# Reading a nanobody interface with a SpoIIAA-like protein

How does a binder cover a surface where greasy side chains sit among charged ones? Burying nonpolar groups is favorable, but stripping water from a charge is costly unless a polar partner takes its place. This site on a SpoIIAA-like protein from Flavobacteriaceae poses that problem, with a helix bearing both glutamates and hydrophobic residues beside a strand bearing lysine and isoleucine.

Target sequence: MKTLSPRKTISLKFATLYIYENYAVSSINEGVVFDTQELEQFQEVFAIYFPNKPFGLIADRENDYTVNPVCYAANNEIKNLVGMAVLCYTEANYETAKFTKPFFNKPLEGFFSFEECITWIKHLLPQ

Starting nanobody: DVQLVESGGGLVQPGGSLRLSCAASESISSLKSMAWYRQGPGEQRELVAVIFAGGVTDYADSVKGRFTISRDNAKNMVYLLMSNLRPEDTAVYYCNRRPTTPWGQGTQVTVSS

Predicted complex (target, then binder):
């Protein structure tokens, strides 16, 4: 999946988070309905590893899961998240990313390769 | 605003064990993380151990296999069991929810022969 080893791998009940220096990759389990409790758990992990540090998120869509749209709205906004790249495997993944953009209050884009996700995220990070 | 109070520090010999305690002033949701940090003389504060929802844990490489974090939600307690202590474990240990939350007084652990 990635050319670099993550600094940390956090295996939650519903997802695995791969933590890198200034970005994270989320791999949500097949069939999960990602709702506010799942979001809170992601936020707890990010707060530990990116305290006041700008970071990006790569949402890996290899597994088929559902996100409640309220999770994209800023409910308890992660101030230091710079944007989200969606790693797409199908046209349906990409179309879902497009429909998701209006609900997300930061940059969000779909890509079909991990390298594109990383390159785009790094472009959003401050120098 | 939850207050966190650390205790259980002390002077131990190398190879010894200690259990640190972190008492919370009120119930903390099982979805919230709890962590231990430490700061040695002249050093920056570093993450030692963290416990997330569902009992998921992570440790600094320097303490893996020697330290165990746990929590008892019924008692509003978080623990750090430290085994096989080394002089380099000497530090003030802090319990916190996140590194951006205000720090308490900490508890001193001194490992010396």
């Amino acid at each position: 999946m990635k050319t670099l080893s993550p600094r940390k791998t956090i295996s939650l009940k519903f997802a695995t988070l791969y933590i890198y220096e200034n970005y994270a990759v989320s791999s949500i389990n097949e069939g999960v309905v990602f709702d506010t409790q799942e979001l809170e758990q992601f936020q707890e992990v990010f707060a530990i590893y990116f305290p006041n540090k700008p970071f990006g998120l790569i949402a890996d869509r290899e597994n088929d899961y559902t996100v409640n749209p309220v999770c994209y709205a800023a409910n308890n906004e992660i101030k230091n998240l710079v944007g989200m790249a969606v790693l797409c495997y199908t046209e349906a993944n990409y179309e879902t990313a497009k429909f998701t953009k209006p609900f997300f209050n930061k940059p969000l884009e779909g890509f079909f390769s991990f390298e594109e996700c990383i390159t785009w995220i790094k472009h959003l990070l401050p120098q | 605003d939850v207050q966190l109070v650390e205790s259980g520090g002390g002077l131990v010999q190398p190879g010894g064990s200690l259990r640190l305690s972190c008492a919370a002033s009120e119930s903390i949701s099982s979805l919230k993380s709890m962590a231990w940090y430490r700061q040695g003389p002249g050093e920056q504060r570093e993450l030692v151990a963290v416990i997330f929802a569902g009992g998921v844990t992570d440790y600094a490489d320097s303490v893996k296999g020697r330290f165990t974090i746990s929590r008892d939600n019924a008692k509003n307690m978080v623990y750090l069991l430290m085994s096989n202590l080394r002089p380099e474990d000497t530090a003030v240990y802090y319990c916190n929810r996140r590194p951006t939350t205000p720090w308490g007084q900490g508890t001193q652990v001194t490992v010396s022969s």

Every structure here, and every gain or loss in binding, is estimated by computation rather than measured. Numbering runs sequentially along each chain and follows no antibody scheme.

At the start, the nanobody's Lys32, Ser33, Arg97 and Arg98 surround target Glu44, while its Val50, Phe52 and Pro99 meet target Ile48. Binder Leu31 lies along the helix, and binder Asp58 reaches the strand. Each design is made from the best one so far, the incumbent, and compared with it.

## G54E and T101S

Q: What happens with G54E in CDR2 and T101S in CDR3?

A: The pair is predicted to stabilize the complex, and both mutations are carried forward. Neither position touches the target steadily, before or after, although binder Phe52 gains contact with target Glu44. The contacts do not clearly explain the gain, and neither mutation can be credited alone.

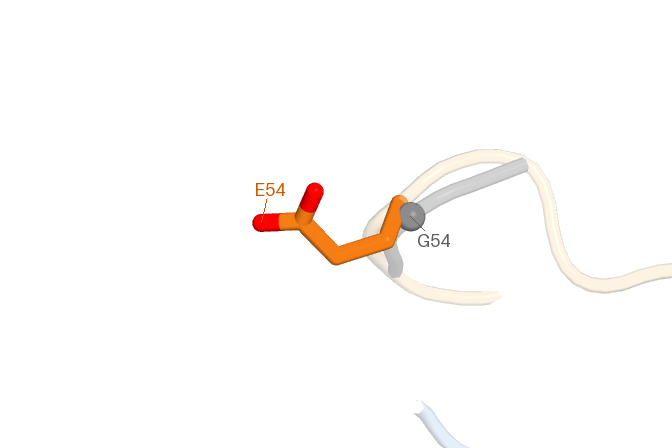
G54E, with no target residue near enough to draw; close-ups show old side chains in gray, new ones in orange and target residues in blue. Each close-up shows one of several predicted models, with close polar atoms joined by dashes; some don't hold up in repeat predictions, and the text doesn't count them.

## V50M

Q: How does V50M, a longer side chain in CDR2, affect binding?

A: It is expected to reduce affinity sharply. Binder Val50 rests against target Ile48, whereas the methionine design has no reliable placement on the target. Both residues are nonpolar, so the trouble may be length or shape.

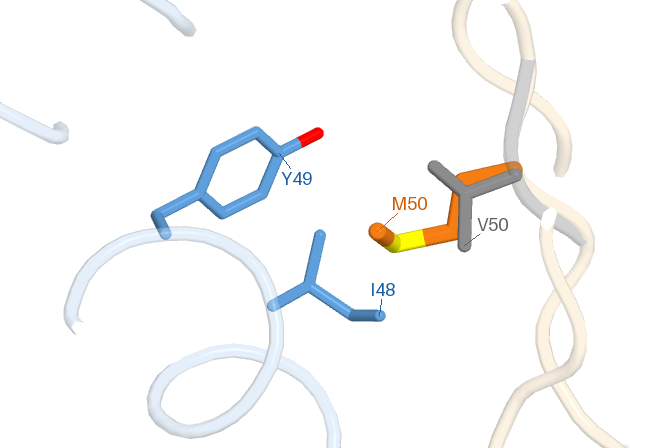
V50M overlaid on the incumbent's pose, beside target Ile48 and Tyr49.

## A53L and R98K

Q: What do A53L in CDR2 and R98K in CDR3 do together?

A: This design is predicted to bind far worse. Binder Ala53 touches target Gln41, but leucine finds no steady partner. Lysine at 98 stays against target Ala47 yet loses arginine's salt bridge to Glu44, so keeping a charge does not guarantee keeping its pairing. Binder Leu31 also leaves the helix, though Lys32 gains packing with target Glu40.

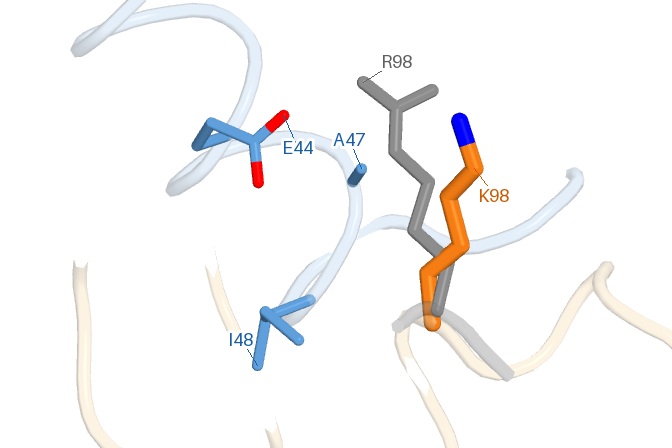
R98K with target Glu44, Ala47 and Ile48.

## S33I

Q: What follows from S33I in CDR1?

A: It is predicted to destabilize the complex severely. Binder Ser33 hydrogen-bonds to target Glu44 through both backbone and side chain. With isoleucine no dependable binding geometry emerges, which could reflect either the missing hydroxyl or the added bulk.

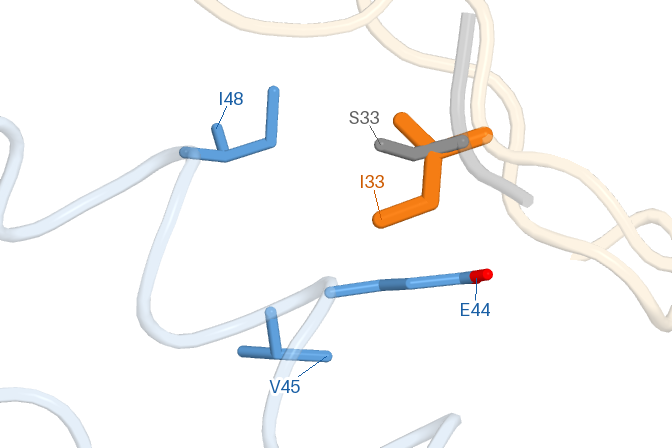
S33I with target Glu44, Val45 and Ile48.

## F52N and T100Y

Q: How does the nanobody fare with F52N in CDR2 and T100Y in CDR3?

A: Its expected affinity is greatly reduced, and its position becomes uncertain. In the incumbent, Phe52 spans target Ile10, Glu44, Val45, Ile48 and Tyr49, while Thr100 touches target Pro51. Small, polar asparagine probably covers that mostly greasy patch poorly, but the new tyrosine may also contribute.

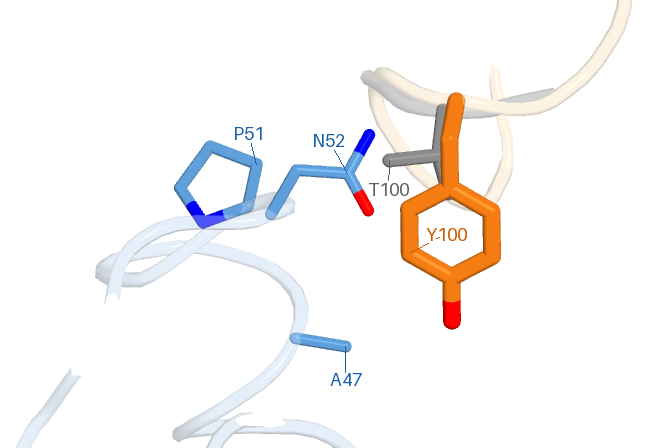
T100Y superimposed on the incumbent's pose, near target Ala47, Pro51 and Asn52.

## F52M and R97D

Q: What if F52M is paired with R97D in CDR3?

A: The pair is predicted to bind much worse. Of the ring's target partners, methionine keeps only Ile10. Aspartate at 97 gives up the salt bridge to target Glu44, whose charge it now shares, and merely grazes Ile48. The binder also loses the Lys32 bridge to target Glu40 and the Ser33 side-chain bond to target Glu44.

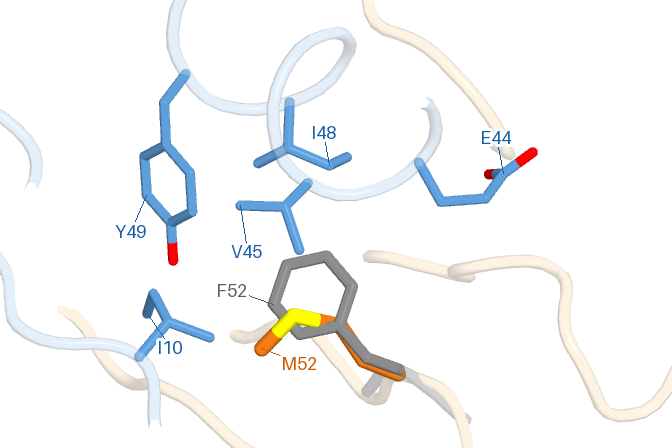
F52M among target Ile10, Glu44, Val45, Ile48 and Tyr49.

## F52L

Q: What does F52L do by itself?

A: It is expected to reduce affinity steeply. The incumbent's Phe52 bridges the target's strand and helix, while the leucine design cannot be placed with confidence. Hydrophobicity alone seems insufficient, and the ring's reach and flat face probably matter.

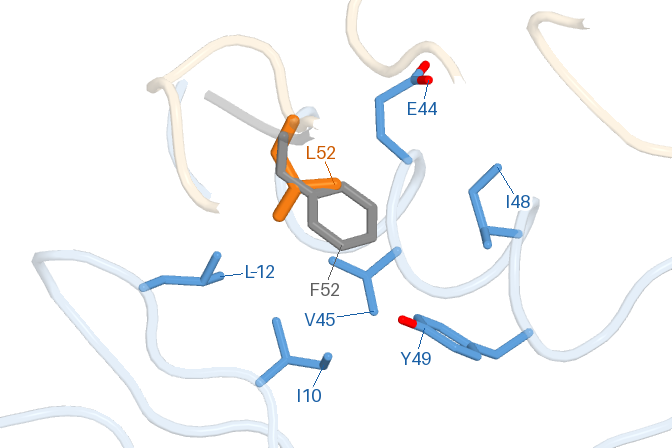
F52L with target Ile10, Leu12, Val45, Ile48 and Tyr49.

## D58I

Q: How does D58I in CDR2 change the picture?

A: The complex is predicted to be strongly destabilized, with no clear bound arrangement. Binder Asp58 forms a salt bridge with target Lys8, hydrogen-bonds to Tyr49, and lies against Lys8 and Ile10. Isoleucine can supply neither polar interaction, a likely reason for the loss.

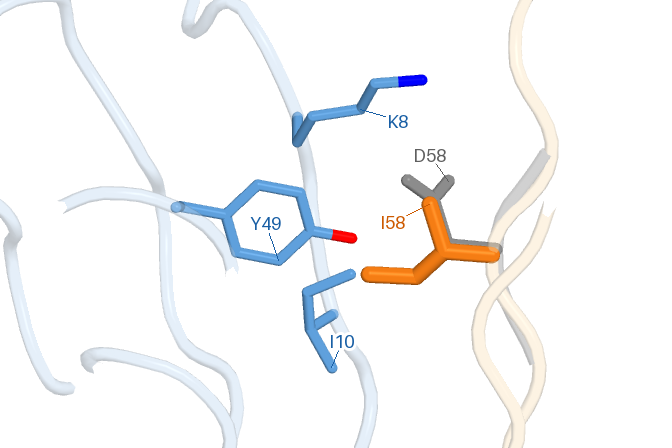
D58I laid over the incumbent's pose, with target Lys8, Ile10 and Tyr49.

## S33Y

Q: What comes of S33Y, which puts the hydroxyl on a ring?

A: The nanobody is predicted to bind far worse, and its contacts cannot be assigned. Tyrosine holds its hydroxyl much farther from the backbone, so it probably cannot fit where serine meets target Glu44.

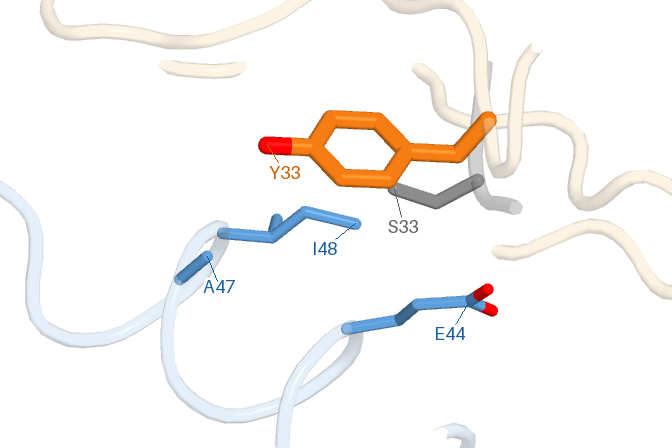
S33Y with target Glu44, Ala47 and Ile48.

## S33F

Q: And S33F, the ring without the hydroxyl?

A: Expected affinity again falls sharply. No trustworthy interface replaces the one in which serine bonds to target Glu44. Since both aromatic residues behave alike, size is a plausible cause.

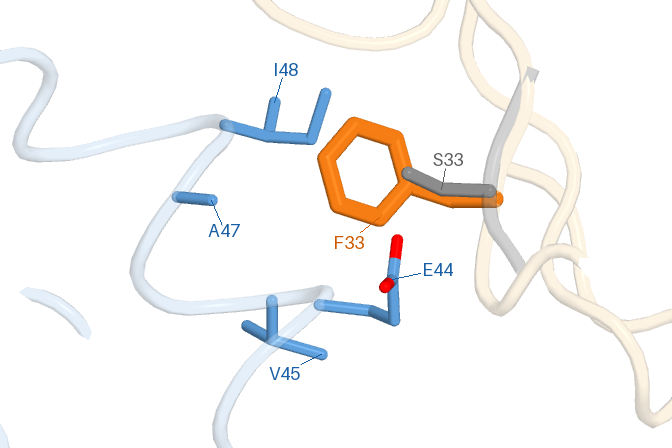
S33F overlaid on the incumbent's pose, with target Glu44, Val45, Ala47 and Ile48.

## F52M and P99M

Q: What is the effect of F52M with P99M in CDR3?

A: Together they are predicted to destabilize the complex greatly, leaving its geometry unresolved. Binder Pro99 normally sits against target Ile48 and Pro51, and Phe52 also covers Ile48. Replacing rigid rings with flexible chains may loosen that fit, though the two effects cannot be separated.

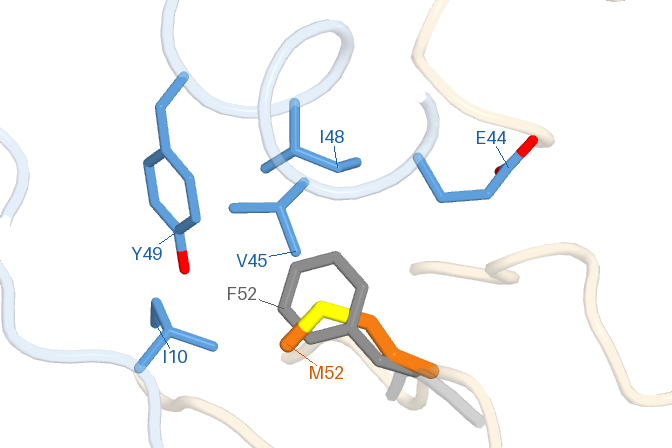
F52M beside target Ile10, Glu44, Val45, Ile48 and Tyr49.

## S33K

Q: What does a positive charge from S33K do?

A: It is expected to reduce affinity substantially. Lysine could in principle turn serine's hydrogen bond with target Glu44 into a salt bridge, but no convincing complex appears. That glutamate already pairs with binder Lys32, Arg97 and Arg98, so another long cation may simply crowd it.

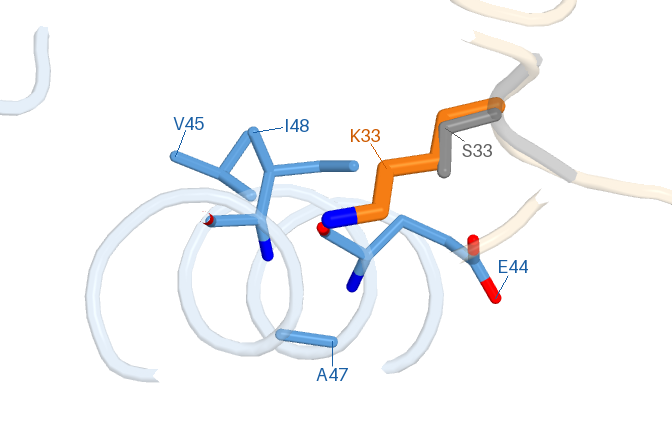
S33K superimposed on the incumbent's pose, with target Glu44, Val45, Ala47 and Ile48.

## V56N and R97Y

Q: How do V56N in CDR2 and R97Y compare with the incumbent?

A: This design is predicted to bind much worse. Binder position 56 trades packing against target Leu12 for a hydrogen bond to the Ser11 backbone. Tyrosine at 97 loses the bridge to target Glu44 and only brushes Ile48. The backbone of binder Ala53 gains a bond to Glu44, but binder Leu31 loses its hold on the helix. The new hydrogen bonds apparently do not repay these losses.

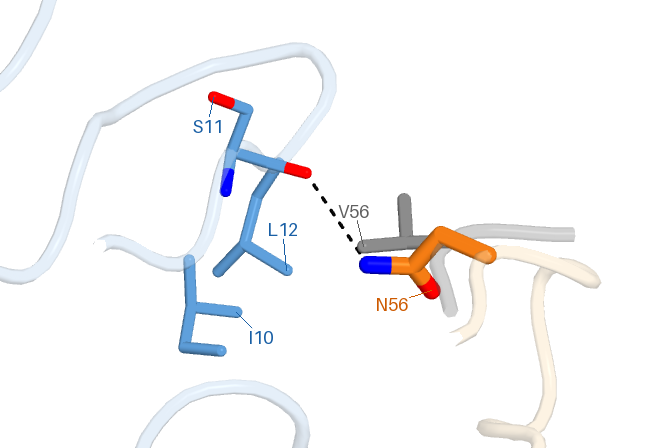
V56N with target Ile10, Ser11 and Leu12.

## A35V and F52V

Q: Where do A35V in CDR1 and F52V lead?

A: They are predicted to destabilize the complex severely, and no firm placement is found. Binder Ala35 only skims target Ile48, whereas Phe52 covers it and its neighbors. Valine is probably too short to replace the ring, although added bulk at 35 could also matter.

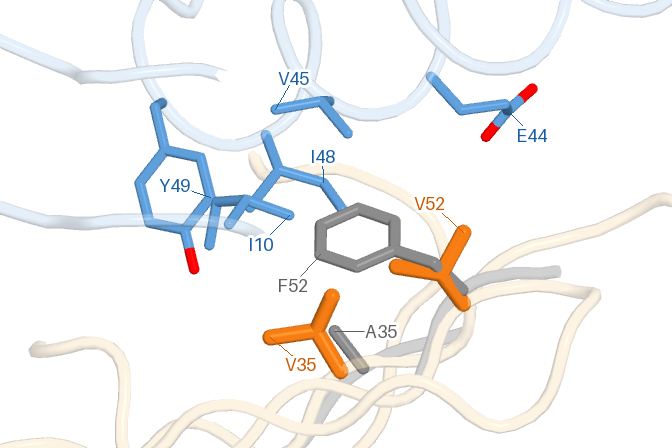
F52V and A35V with target Ile10, Glu44, Val45, Ile48 and Tyr49.

## S33T and F52K

Q: What results from combining S33T and F52K?

A: A large reduction in affinity is expected, with the interface left undefined. Threonine keeps a hydroxyl but adds a methyl group where serine meets target Glu44. Lysine brings a charge to the ring's largely nonpolar patch. Either could be responsible.

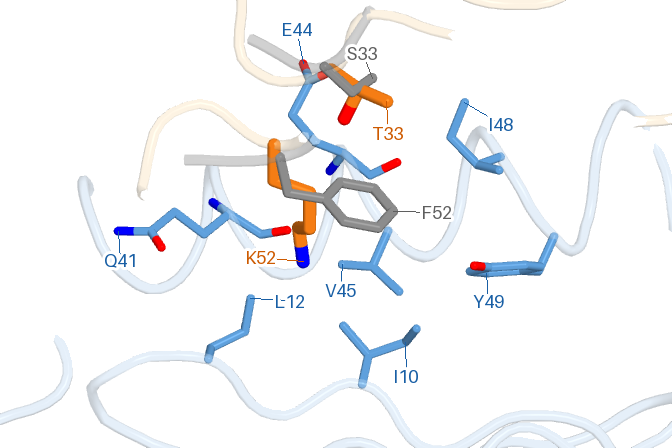
F52K and S33T laid over the incumbent's pose, with target Ile10, Gln41, Glu44, Val45, Ile48 and Tyr49.

## F52Y

Q: What difference does the extra hydroxyl of F52Y make?

A: The design is predicted to bind far worse and has no well-defined bound position. Phenylalanine's niche among target Ile10, Val45, Ile48 and Tyr49 may offer neither room nor a partner for a hydroxyl.

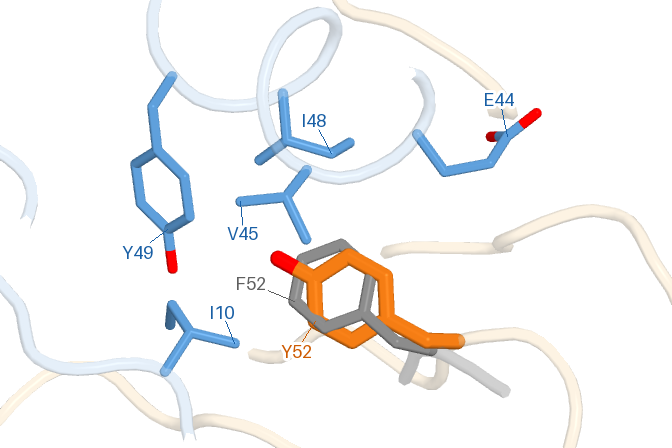
F52Y among target Ile10, Glu44, Val45, Ile48 and Tyr49.

## L31I and D58E

Q: How does the complex respond to L31I in CDR1 and D58E?

A: It is predicted to be greatly destabilized, and the new contacts are uncertain. Binder Leu31 lies against target Gln37, Glu40 and Gln41, while Asp58 links target Lys8 and Tyr49. Both mutations preserve chemical character, suggesting that branching at 31, length at 58, or both are important.

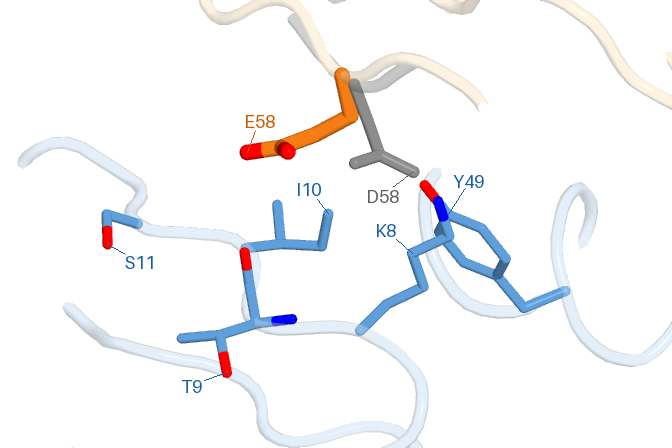
D58E overlaid on the incumbent's pose, with target Lys8, Thr9, Ile10, Ser11 and Tyr49.

## D58A

Q: What happens when D58A shortens the side chain?

A: It is expected to reduce affinity heavily. Alanine cannot make aspartate's polar links to target Lys8 and Tyr49, and the nanobody finds no reliable seat. With both alanine and isoleucine faring poorly, lost polar bonding is a likelier cause than crowding.

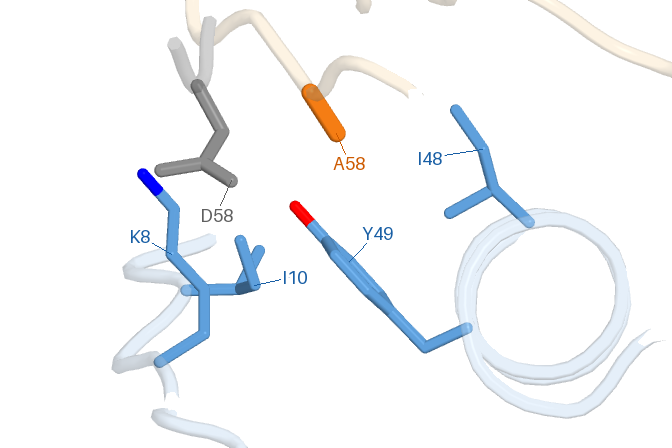
D58A with target Lys8, Ile10, Ile48 and Tyr49.

## S33A

Q: What happens when S33A trims the side chain?

A: It is expected to enhance affinity, and this design becomes the incumbent. Binder Ala33 loses the side-chain hydrogen bond to target Glu44, keeps the backbone one, and gains packing against target Ile48. The hydroxyl therefore appears dispensable, and the larger replacements probably suffer from their bulk.

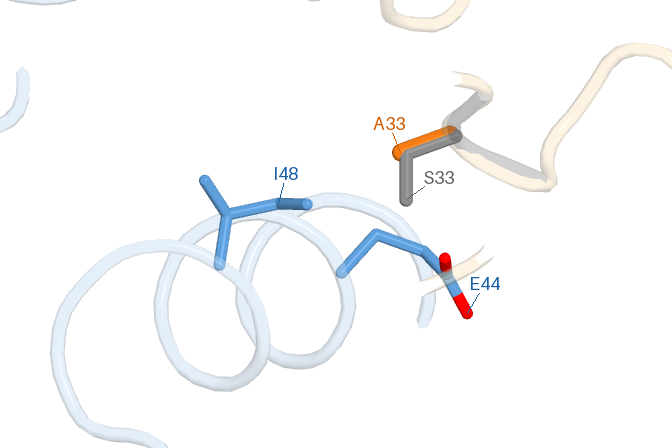
S33A with target Glu44 and Ile48.

## G54E, T101S and S33A together

The best design overall carries these three mutations and is predicted to bind far better than the starting nanobody. In this model its Glu54 also rests against target Lys13, a contact not seen steadily when the mutation first appears.

Final sequence: DVQLVESGGGLVQPGGSLRLSCAASESISSLKAMAWYRQGPGEQRELVAVIFAEGVTDYADSVKGRFTISRDNAKNMVYLLMSNLRPEDTAVYYCNRRPTSPWGQGTQVTVSS

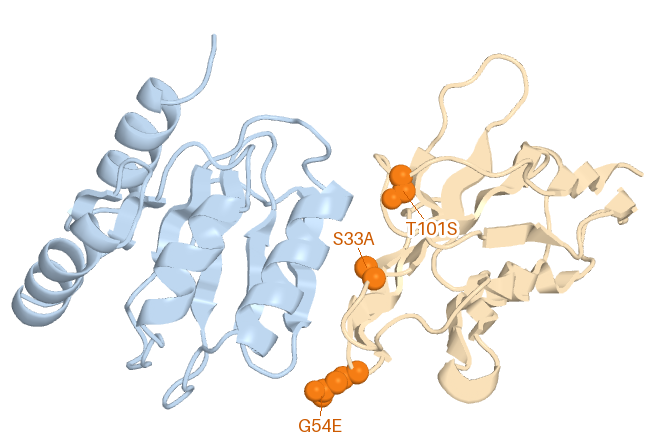
The whole final complex, with the target in pale blue, the binder in pale orange and the side chains from S33A, G54E and T101S as orange spheres.

## What this target wants

The predictions favor a closely fitted nonpolar center. Binder Phe52 covers target Ile10, Val45, Ile48 and Tyr49, while binder Ala33, Val50 and Pro99 close around Ile48. Phenylalanine is preferred at 52 even over leucine or tyrosine, valine over methionine at 50, and alanine over every other residue tried at 33.

Around that center, they favor well-placed complementary charges: binder Lys32, Arg97 and Arg98 for target Glu44, and binder Asp58 for target Lys8, with its hydrogen bond to Tyr49. Binder Leu31 adds nonpolar packing along the helix. Support for Leu31, Pro99 and the arginines comes only from paired mutations, and Lys32 is untested.

The changes to avoid, by these predictions, are added bulk at binder positions 33 and 50, replacement of the phenyl ring at 52, and loss of the carboxylate at 58.